# A minibinder against an alphaproteobacterial histidine kinase

Our starting design was a helical minibinder of 66 residues, resting against helices and a loop of a histidine kinase from Alphaproteobacteria. Every structure and every change in binding was predicted by computation, and none was confirmed by measurement.

The target sequence: MTLGGDGTAAFGRPGGESSRKACTRPIDLAHLSRQTLGDREIEREVLDLFVQQAVSVCDQLGAASPVERLRLAHALKGAARGVGAFAIADCVGRIETQPDDSGAVRHLSALIEEARDFIASISR

The starting binder: QPILEMVQAVLRGEQPIAFEAYRKFPPKFRPKYLDVAAGVPDPRTREAMYEALDELEALVKEADAQ

Here is the predicted structure of the unmutated complex.
């Protein structure tokens, strides 16, 4: 028997910017561990490289042509799924399919900052 | 098998970040990977894991030769 009562007692987990629907960590650590065989050095390198790519894509999206935008978003989506950054993967998927959604790039930037903060907090 | 799926995605060019990480730590990766594969009960999955590792190592050798 699980004491998942903490789950039921934690209805409406505290949201960040008032977003109450998904108070999930920016990186699914169980997913990452399975993809890296639980090796902390490999995990750290994967996350460092992911953040570098995510920041680079985000910086380039504002000036990207439609072709480059699709390429950048698609590449980051794959990387995000690989490391377990599923919120980022979803956000870039919207950027990939909805070119008129200018707010999605701002949302991506916020998600990347949350991921950087999370990664810093677990590296201590 | 999640690690087989990831290695296969790397081989397809879909995970360049994982590829670069694996290039940095091949001595640590191989023994862990083989240990996981040895514990997989399905022999077809186990064989696929050995083949994927061989292909990954070949890909790393090609990249390192540049």
């Amino acid at each position: 028997m699980t004491l998942g009562g903490d789950g039921t007692a934690a209805f409406g987990r505290p949201g960040g910017e008032s977003s109450r629907k998904a108070c999930t960590r920016p990186i699914d650590l169980a997913h990452l561990s399975r993809q890296t065989l639980g090796d902390r050095e490999i995990e750290r390198e994967v996350l460092d490289l992911f953040v570098q790519q995510a920041v680079s894509v985000c910086d380039q999206l504002g000036a990207a042509s439609p072709v480059e935008r699709l390429r950048l978003a698609h590449a980051l989506k794959g990387a995000a799924r690989g490391v377990g950054a599923f919120a980022i993967a979803d956000c870039v998927g919207r950027i990939e399919t909805q070119p008129d959604d200018s707010g999605a790039v701002r949302h991506l930037s916020a998600l990347i900052e949350e991921a950087r903060d999370f990664i810093a907090s677990i590296s201590r | 098998q999640p690690i087989l799926e990831m290695v296969q995605a790397v081989l397809r060019g879909e995970q360049p970040i994982a590829f670069e990480a694996y290039r940095k730590f091949p001595p640590k990766f191989r023994p862990k990977y083989l240990d996981v594969a040895a514990g997989v009960p399905d022999p077809r999955t186990r064989e696929a894991m050995y083949e994927a590792l061989d292909e990954l190592e070949a890909l790393v050798k090609e990249a390192d030769a540049q």

From the binder's first helix, Pro2, Ile3 and Met6 met the target around Arg34, Gln35 and Leu37. From the second, Ile17 reached a largely nonpolar target patch, while binder Phe25 and Phe29 lay against target Ile42. Binder Lys24, Lys28 and Lys32 formed salt bridges with target Glu45, Glu41 and Asp39, respectively. Each variant was built on the running best, initially this design.

## 1. Position 17

Changing isoleucine 17 to tryptophan had an unfavorable predicted effect on binding. The isoleucine had nestled among target Val46, Leu49, Phe50, Gln53 and Ala79, whereas the variant could not be placed reliably. Perhaps the indole was too bulky for this patch. The starting design stayed.

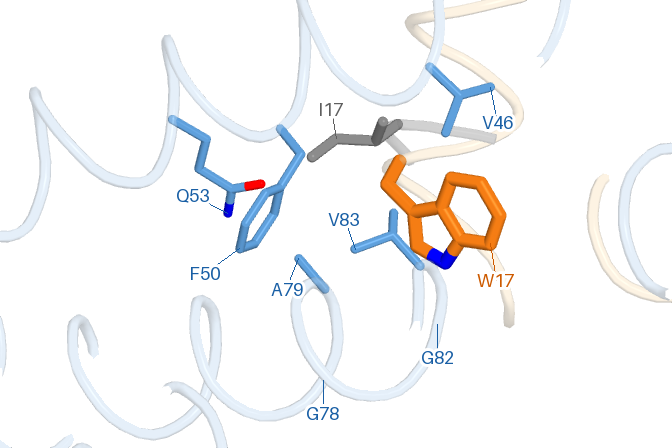
Isoleucine 17 to tryptophan near target Val46, Phe50, Gln53 and Ala79, with the old side chain gray, the new one orange and target residues blue. Dashes in these pictures mark polar contacts in a single prediction; the text counts only contacts that most of the models share.

## 2. Position 58

Modeling suggested that, on changing alanine 58 to glutamate, the binder lost affinity. Its placement became uncertain, and the substitution was dropped. Ala58, in the binder's fourth helix, had made no lasting contact with the target, so the contacts offered no explanation.

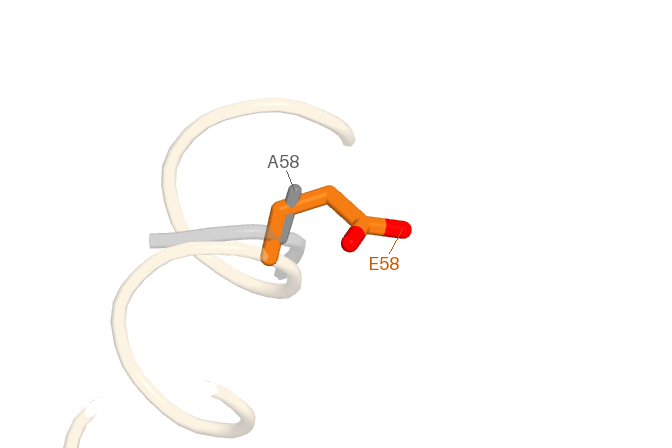
Alanine 58 to glutamate, overlaid on the earlier pose, with no target residue near enough to draw.

## 3. Positions 6, 17 and 36

Relative to the running best, methionine 6 to leucine, isoleucine 17 to aspartate and valine 36 to lysine made the predicted interaction weaker. Met6 had touched target Gln35 and Gly82, and Val36 had grazed target Leu37. No clear binding mode remained. A charge in Ile17's nonpolar patch was a plausible cause, though not one tested alone. All three were discarded.

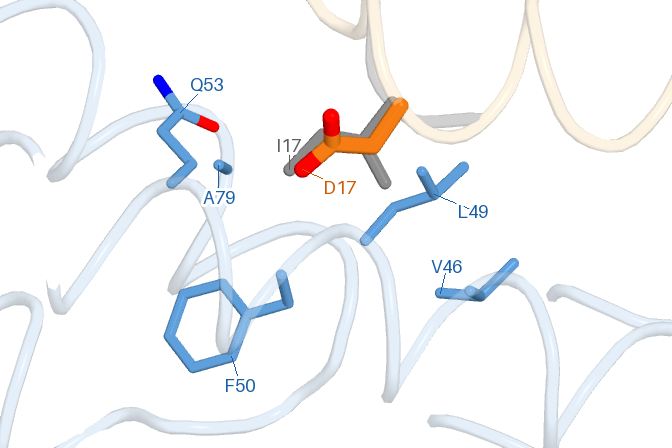
Isoleucine 17 to aspartate, overlaid on the earlier pose beside target Val46, Leu49 and Phe50.

## 4. Position 24

With lysine 24 to asparagine, the modeled interface was likely worse than that of the running best. This second-helix lysine had paired with target Glu45, and a short, neutral amide could not replace that salt bridge. That may be why the variant found no settled position. Lysine stayed.

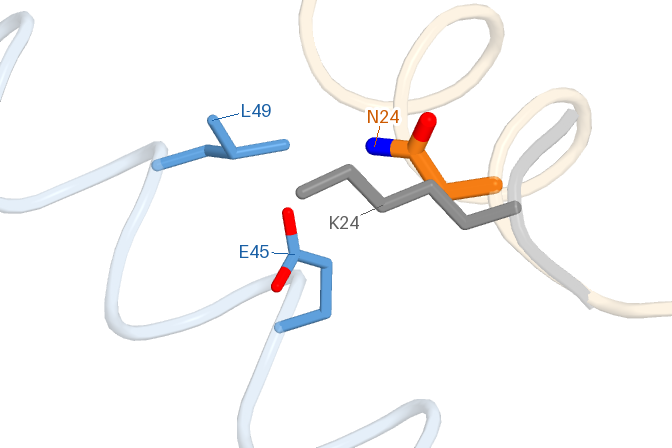
Lysine 24 to asparagine, overlaid on the earlier pose beside target Glu45 and Leu49.

## 5. Position 20

The computed effect of glutamate 20 to valine was unfavorable. From the second helix, Glu20 had only brushed target Leu49. Valine might seem a natural neighbor for leucine, yet the complex became uncertain, for reasons that such a faint contact did not reveal. Glutamate stayed.

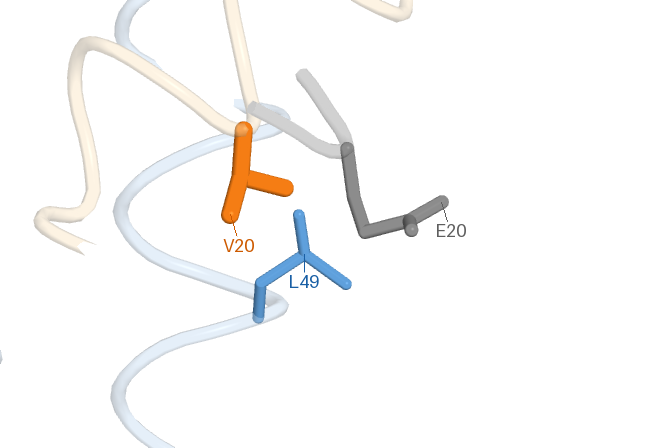
Glutamate 20 to valine beside target Leu49.

## 6. Position 21

On changing alanine 21 to lysine, the binder was predicted to lose affinity. This second-helix alanine had sat against target Glu45 and Val46. Lysine could in principle pair with the glutamate, but no dependable arrangement emerged, suggesting too little room for a long side chain. It was not kept.

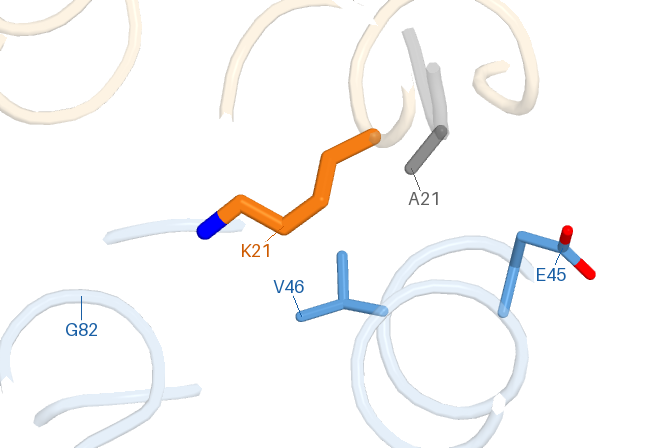
Alanine 21 to lysine, overlaid on the earlier pose beside target Glu45 and Val46.

## 7. Position 21

Changing alanine 21 to leucine weakened the modeled interaction. Alanine's fit against target Glu45 and Val46 again gave way to an ill-defined complex. Since both a charged and a nonpolar replacement had fared worse, size looked like the shared problem. Alanine stayed.

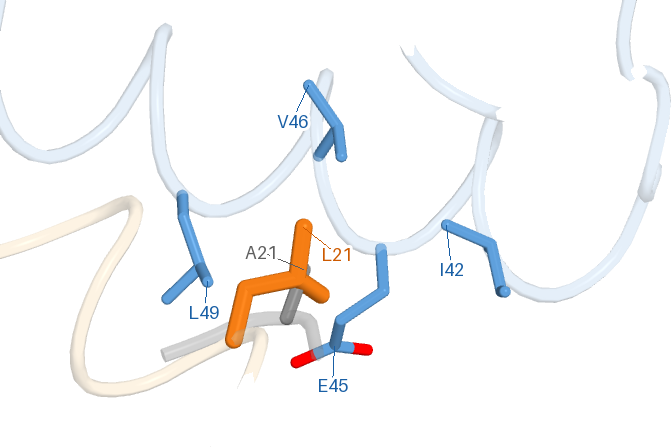
Alanine 21 to leucine among target Ile42, Glu45, Val46 and Leu49.

## 8. Positions 6, 9 and 17

With methionine 6 to arginine, alanine 9 to lysine and isoleucine 17 to alanine, the predicted interface was likely worse. Met6 and Ile17 had both touched the target, while Ala9 had no regular partner. The variant lacked a convincing placement and was dropped. Shrinking Ile17 may have left the patch around target Phe50 uncovered, although the new first-helix charges could also have mattered.

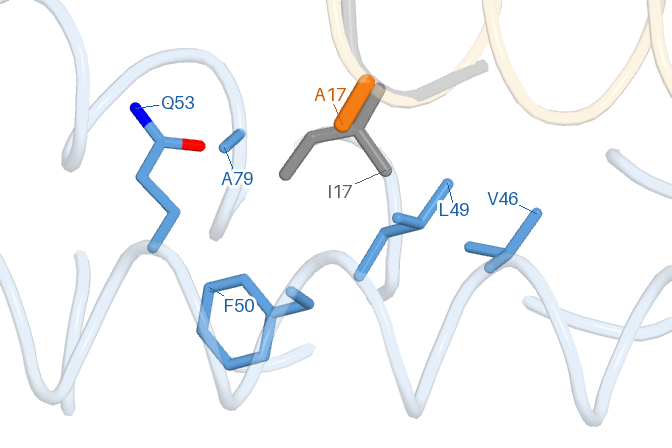
Isoleucine 17 to alanine, overlaid on the earlier pose beside target Val46, Leu49 and Phe50.

## 9. Position 2

Changing proline 2 to valine was computed to be unfavorable for binding. Pro2 had leaned on target Arg34, and with valine the binder's position was unresolved. The rigid ring may have helped shape the start of the first helix. Proline stayed.

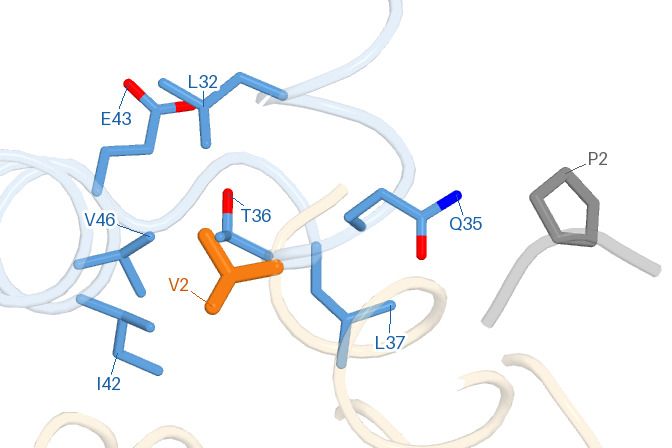
Proline 2 to valine, overlaid on the earlier pose with target Gln35, Thr36 and Leu37.

## 10. Positions 25, 28 and 29

Modeling suggested that phenylalanine 25 to tyrosine, lysine 28 to leucine and phenylalanine 29 to threonine together cost the binder affinity. Phe25, in a loop, had covered target Glu41, Ile42 and Glu45. In the third helix, Lys28 had paired with target Glu41, and Phe29 had met target Leu37 and Ile42. Losing both a charge and an aromatic ring may explain why no trustworthy complex appeared. None was kept.

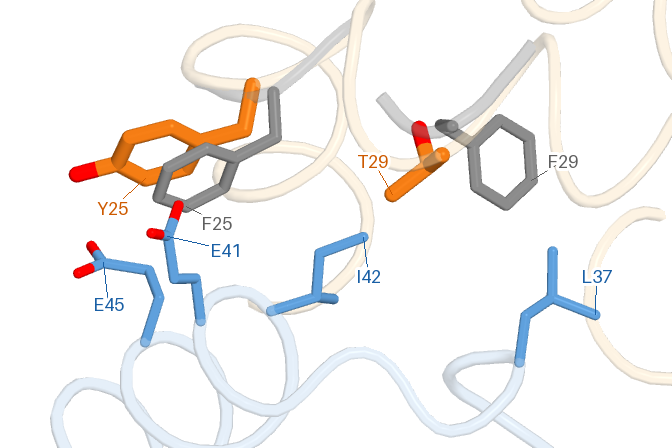
Phenylalanine 25 to tyrosine and phenylalanine 29 to threonine, overlaid on the earlier pose beside target Leu37, Glu41, Ile42 and Glu45.

## 11. Positions 6, 24 and 32

Together, methionine 6 to alanine, lysine 24 to asparagine and lysine 32 to leucine made the predicted interaction weaker. They shortened the side chain facing target Gln35 and removed the charges paired with target Glu45 and Asp39, leaving no reliable placement. Asn24 had already fared worse alone, so little could be inferred about the other two. The running best stood.

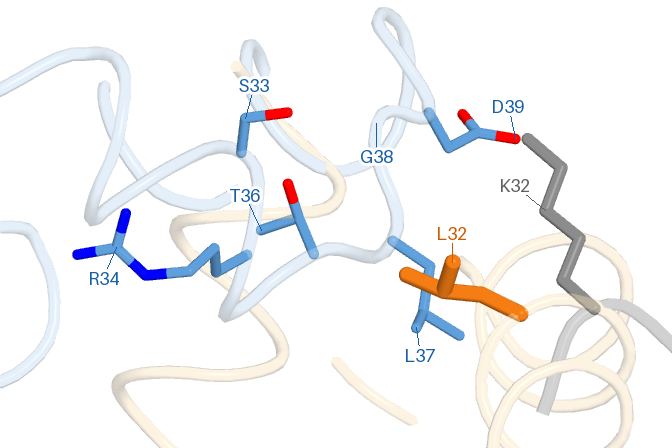
Lysine 32 to leucine, overlaid on the earlier pose beside target Leu37, Gly38 and Asp39.

## 12. Positions 15, 24 and 28

For glutamine 15 to isoleucine, lysine 24 to arginine and lysine 28 to glutamine, the computed interface was likely worse. Gln15, in a binder loop, had hydrogen-bonded to the backbone of target Gly78, and the lysines had paired with target Glu45 and Glu41. The variant's binding mode was unclear, and it was dropped. Arginine preserved the charge, which cast some suspicion on the other substitutions without isolating either.

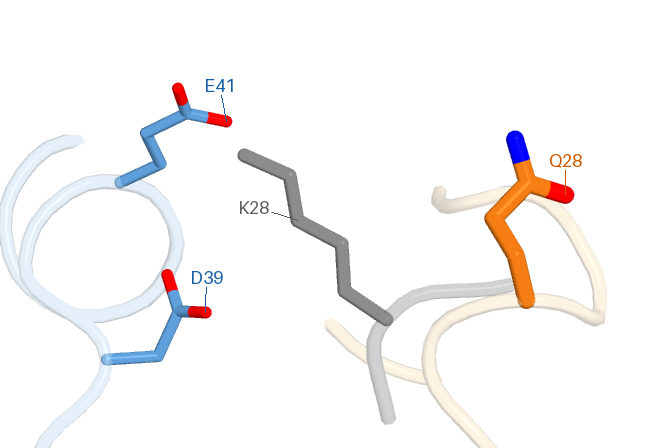
Lysine 28 to glutamine, overlaid on the earlier pose beside target Asp39 and Glu41.

## 13. Positions 18, 32 and 55

The predicted effect of alanine 18 to leucine, lysine 32 to arginine and glutamate 55 to glutamine was favorable. In the second helix, Leu18 reached target Val46, where alanine had lacked a consistent partner. Arg32 kept lysine's contact with target Leu37 and its salt bridge to target Asp39, and added a hydrogen bond to the Leu37 backbone. Binder Lys28 also gained a bridge to Asp39, while position 55 stayed out of the interface.

Both nonpolar contact and better pairing with the target loop could have helped, so no single substitution earned the credit. This variant became the running best.

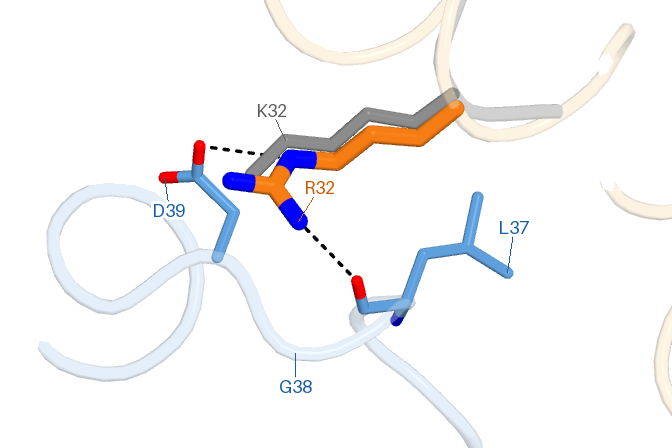
Lysine 32 to arginine beside target Leu37, Gly38 and Asp39.

## 14. Positions 21, 28 and 32

Modeling suggested that, with alanine 21 to glutamate, lysine 28 to arginine and arginine 32 to leucine, the binder lost a great deal of affinity. Lys28 and Arg32 had both bridged to target Asp39, which leucine could not do, and Glu21 brought bulk and like charge toward target Glu45. Either change might explain why the binder could no longer be positioned with confidence. All three were discarded.

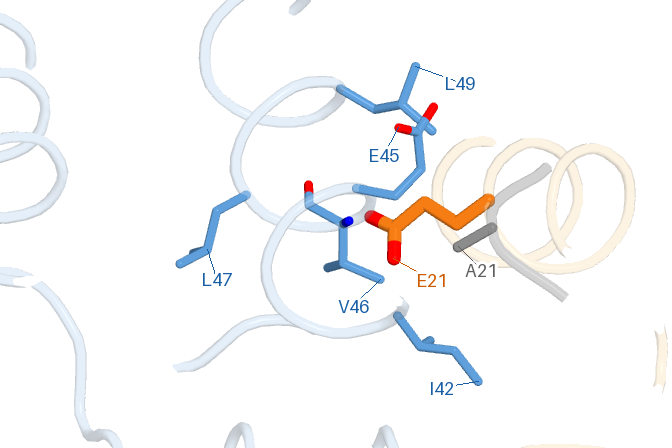
Alanine 21 to glutamate, overlaid on the earlier pose beside target Ile42, Glu45 and Val46.

## 15. Position 31

Relative to the running best, proline 31 to alanine made the predicted interaction stronger. Neither residue held a contact with the target, and binder Lys28 actually stopped resting against target Glu41, so the contacts did not explain the gain. Proline lacks a backbone amide hydrogen, and replacing it may have steadied the third helix. Ala31 was carried forward.

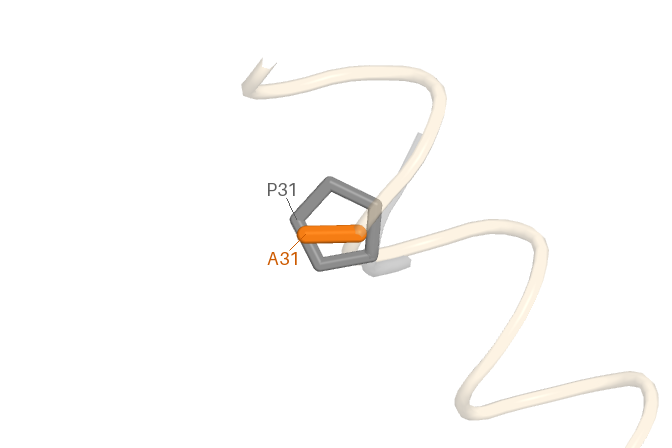
Proline 31 to alanine, with no target residue near enough to draw.

## 16. Position 36

With valine 36 to leucine, the modeled interface was likely about equal to that of the running best. Both side chains merely skimmed target Leu37 from the third helix, so the extra carbon apparently added little. Valine stayed.

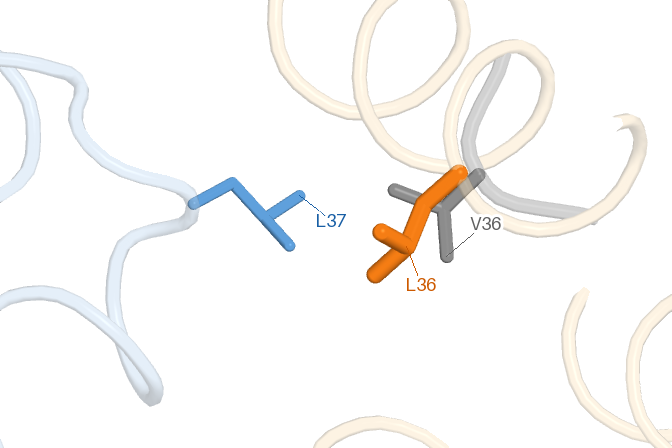
Valine 36 to leucine beside target Leu37.

## 17. Positions 18, 20 and 33

The computed effect of leucine 18 to asparagine, glutamate 20 to glutamine and tyrosine 33 to arginine was strongly unfavorable. Leu18 had lain against target Gln35 and Val46, while Glu20 and Tyr33 had only grazed target Leu49 and Leu37, respectively. No well-defined complex remained. A polar amide probably suited Val46 poorly, though losing the tyrosine might also have disturbed the binder's fold. None was kept.

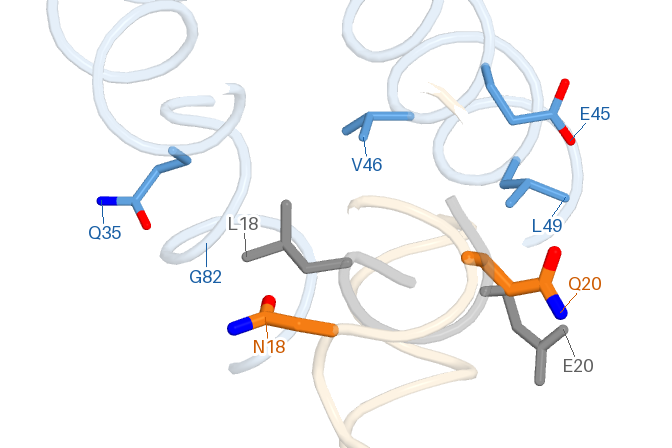
Leucine 18 to asparagine and glutamate 20 to glutamine, overlaid on the earlier pose beside target Gln35, Val46 and Leu49.

## 18. Position 6

Modeling suggested that, on changing methionine 6 to alanine, the binder gained a great deal of affinity. Methionine had pressed against target Gln35, which alanine scarcely reached. Meanwhile, binder Val36 settled onto target Leu37, and binder Leu18 and Phe25 lost their respective contacts with target Gln35 and Glu45. The smaller residue may have let the helices seat more comfortably, and it joined the running best.

This same substitution had been part of variant 11, where its companions or the earlier background may have hidden its value.

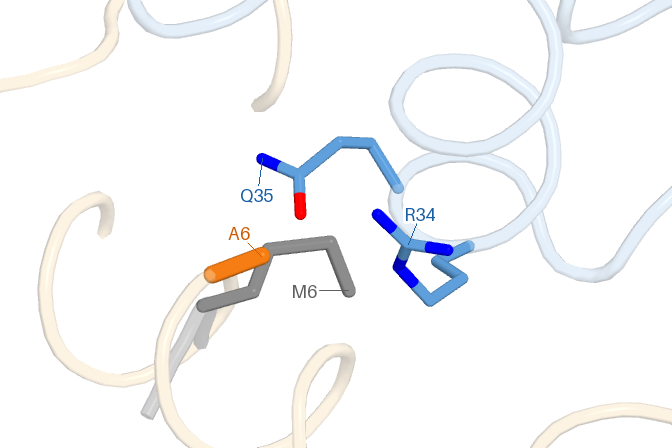
Methionine 6 to alanine beside target Arg34 and Gln35.

## 19. Positions 25, 32 and 54

Together, phenylalanine 25 to histidine, arginine 32 to lysine and aspartate 54 to glutamate made the predicted interaction weaker. His25 still met target Glu41 and Ile42, Lys32 still touched target Leu37 and bridged to Asp39, and position 54 stayed outside the interface. Binder Leu18 even regained target Gln35, so the contacts left the loss unexplained. Histidine may have been a poorer nonpolar partner for Ile42, but it was not tested alone. The running best stood.

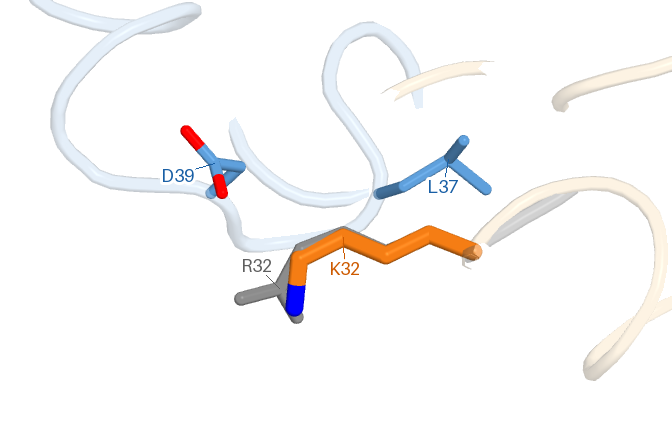
Arginine 32 to lysine beside target Leu37 and Asp39.

## The overall best and what the predictions favored

The best design was variant 18, predicted to bind far better than the start. It carried methionine 6 to alanine, alanine 18 to leucine, proline 31 to alanine, lysine 32 to arginine and glutamate 55 to glutamine, and its interface was modeled with confidence.

Its sequence: QPILEAVQAVLRGEQPILFEAYRKFPPKFRARYLDVAAGVPDPRTREAMYEALDQLEALVKEADAQ

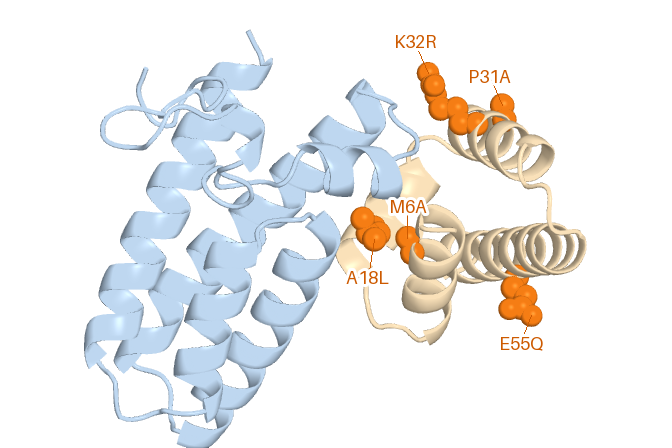
The whole final complex, with the target pale blue, the binder pale orange and side chains that differ from the start as orange spheres.

The predictions favored a nonpolar center with carefully sized side chains. Binder Ile17 covered target Val46, Leu49, Phe50 and Gln53, with Leu18 and a small Ala21 alongside on Val46. Binder Phe25 and Phe29 covered target Ile42, while Ile3, Phe29 and Val36 gathered around target Leu37.

Around that center, they favored positive charges at binder positions 24, 28 and 32, facing target Glu45, Glu41 and Asp39. The best design also kept Pro2 against target Arg34, and hydrogen bonds from Gln15 and Tyr22 to the backbones of target Gly78 and Gln35. Alanine at position 6 and alanine at position 31 each improved predicted binding as a single substitution.

The predictions argued against tryptophan at binder position 17, larger residues at 21, asparagine at 24, valine at 2 or 20, and glutamate at 58. More tentatively, because those substitutions came in groups, they argued against shrinking or charging Ile17, making positions 18, 25 or 29 more polar, and removing the positive charge at 28 or 32.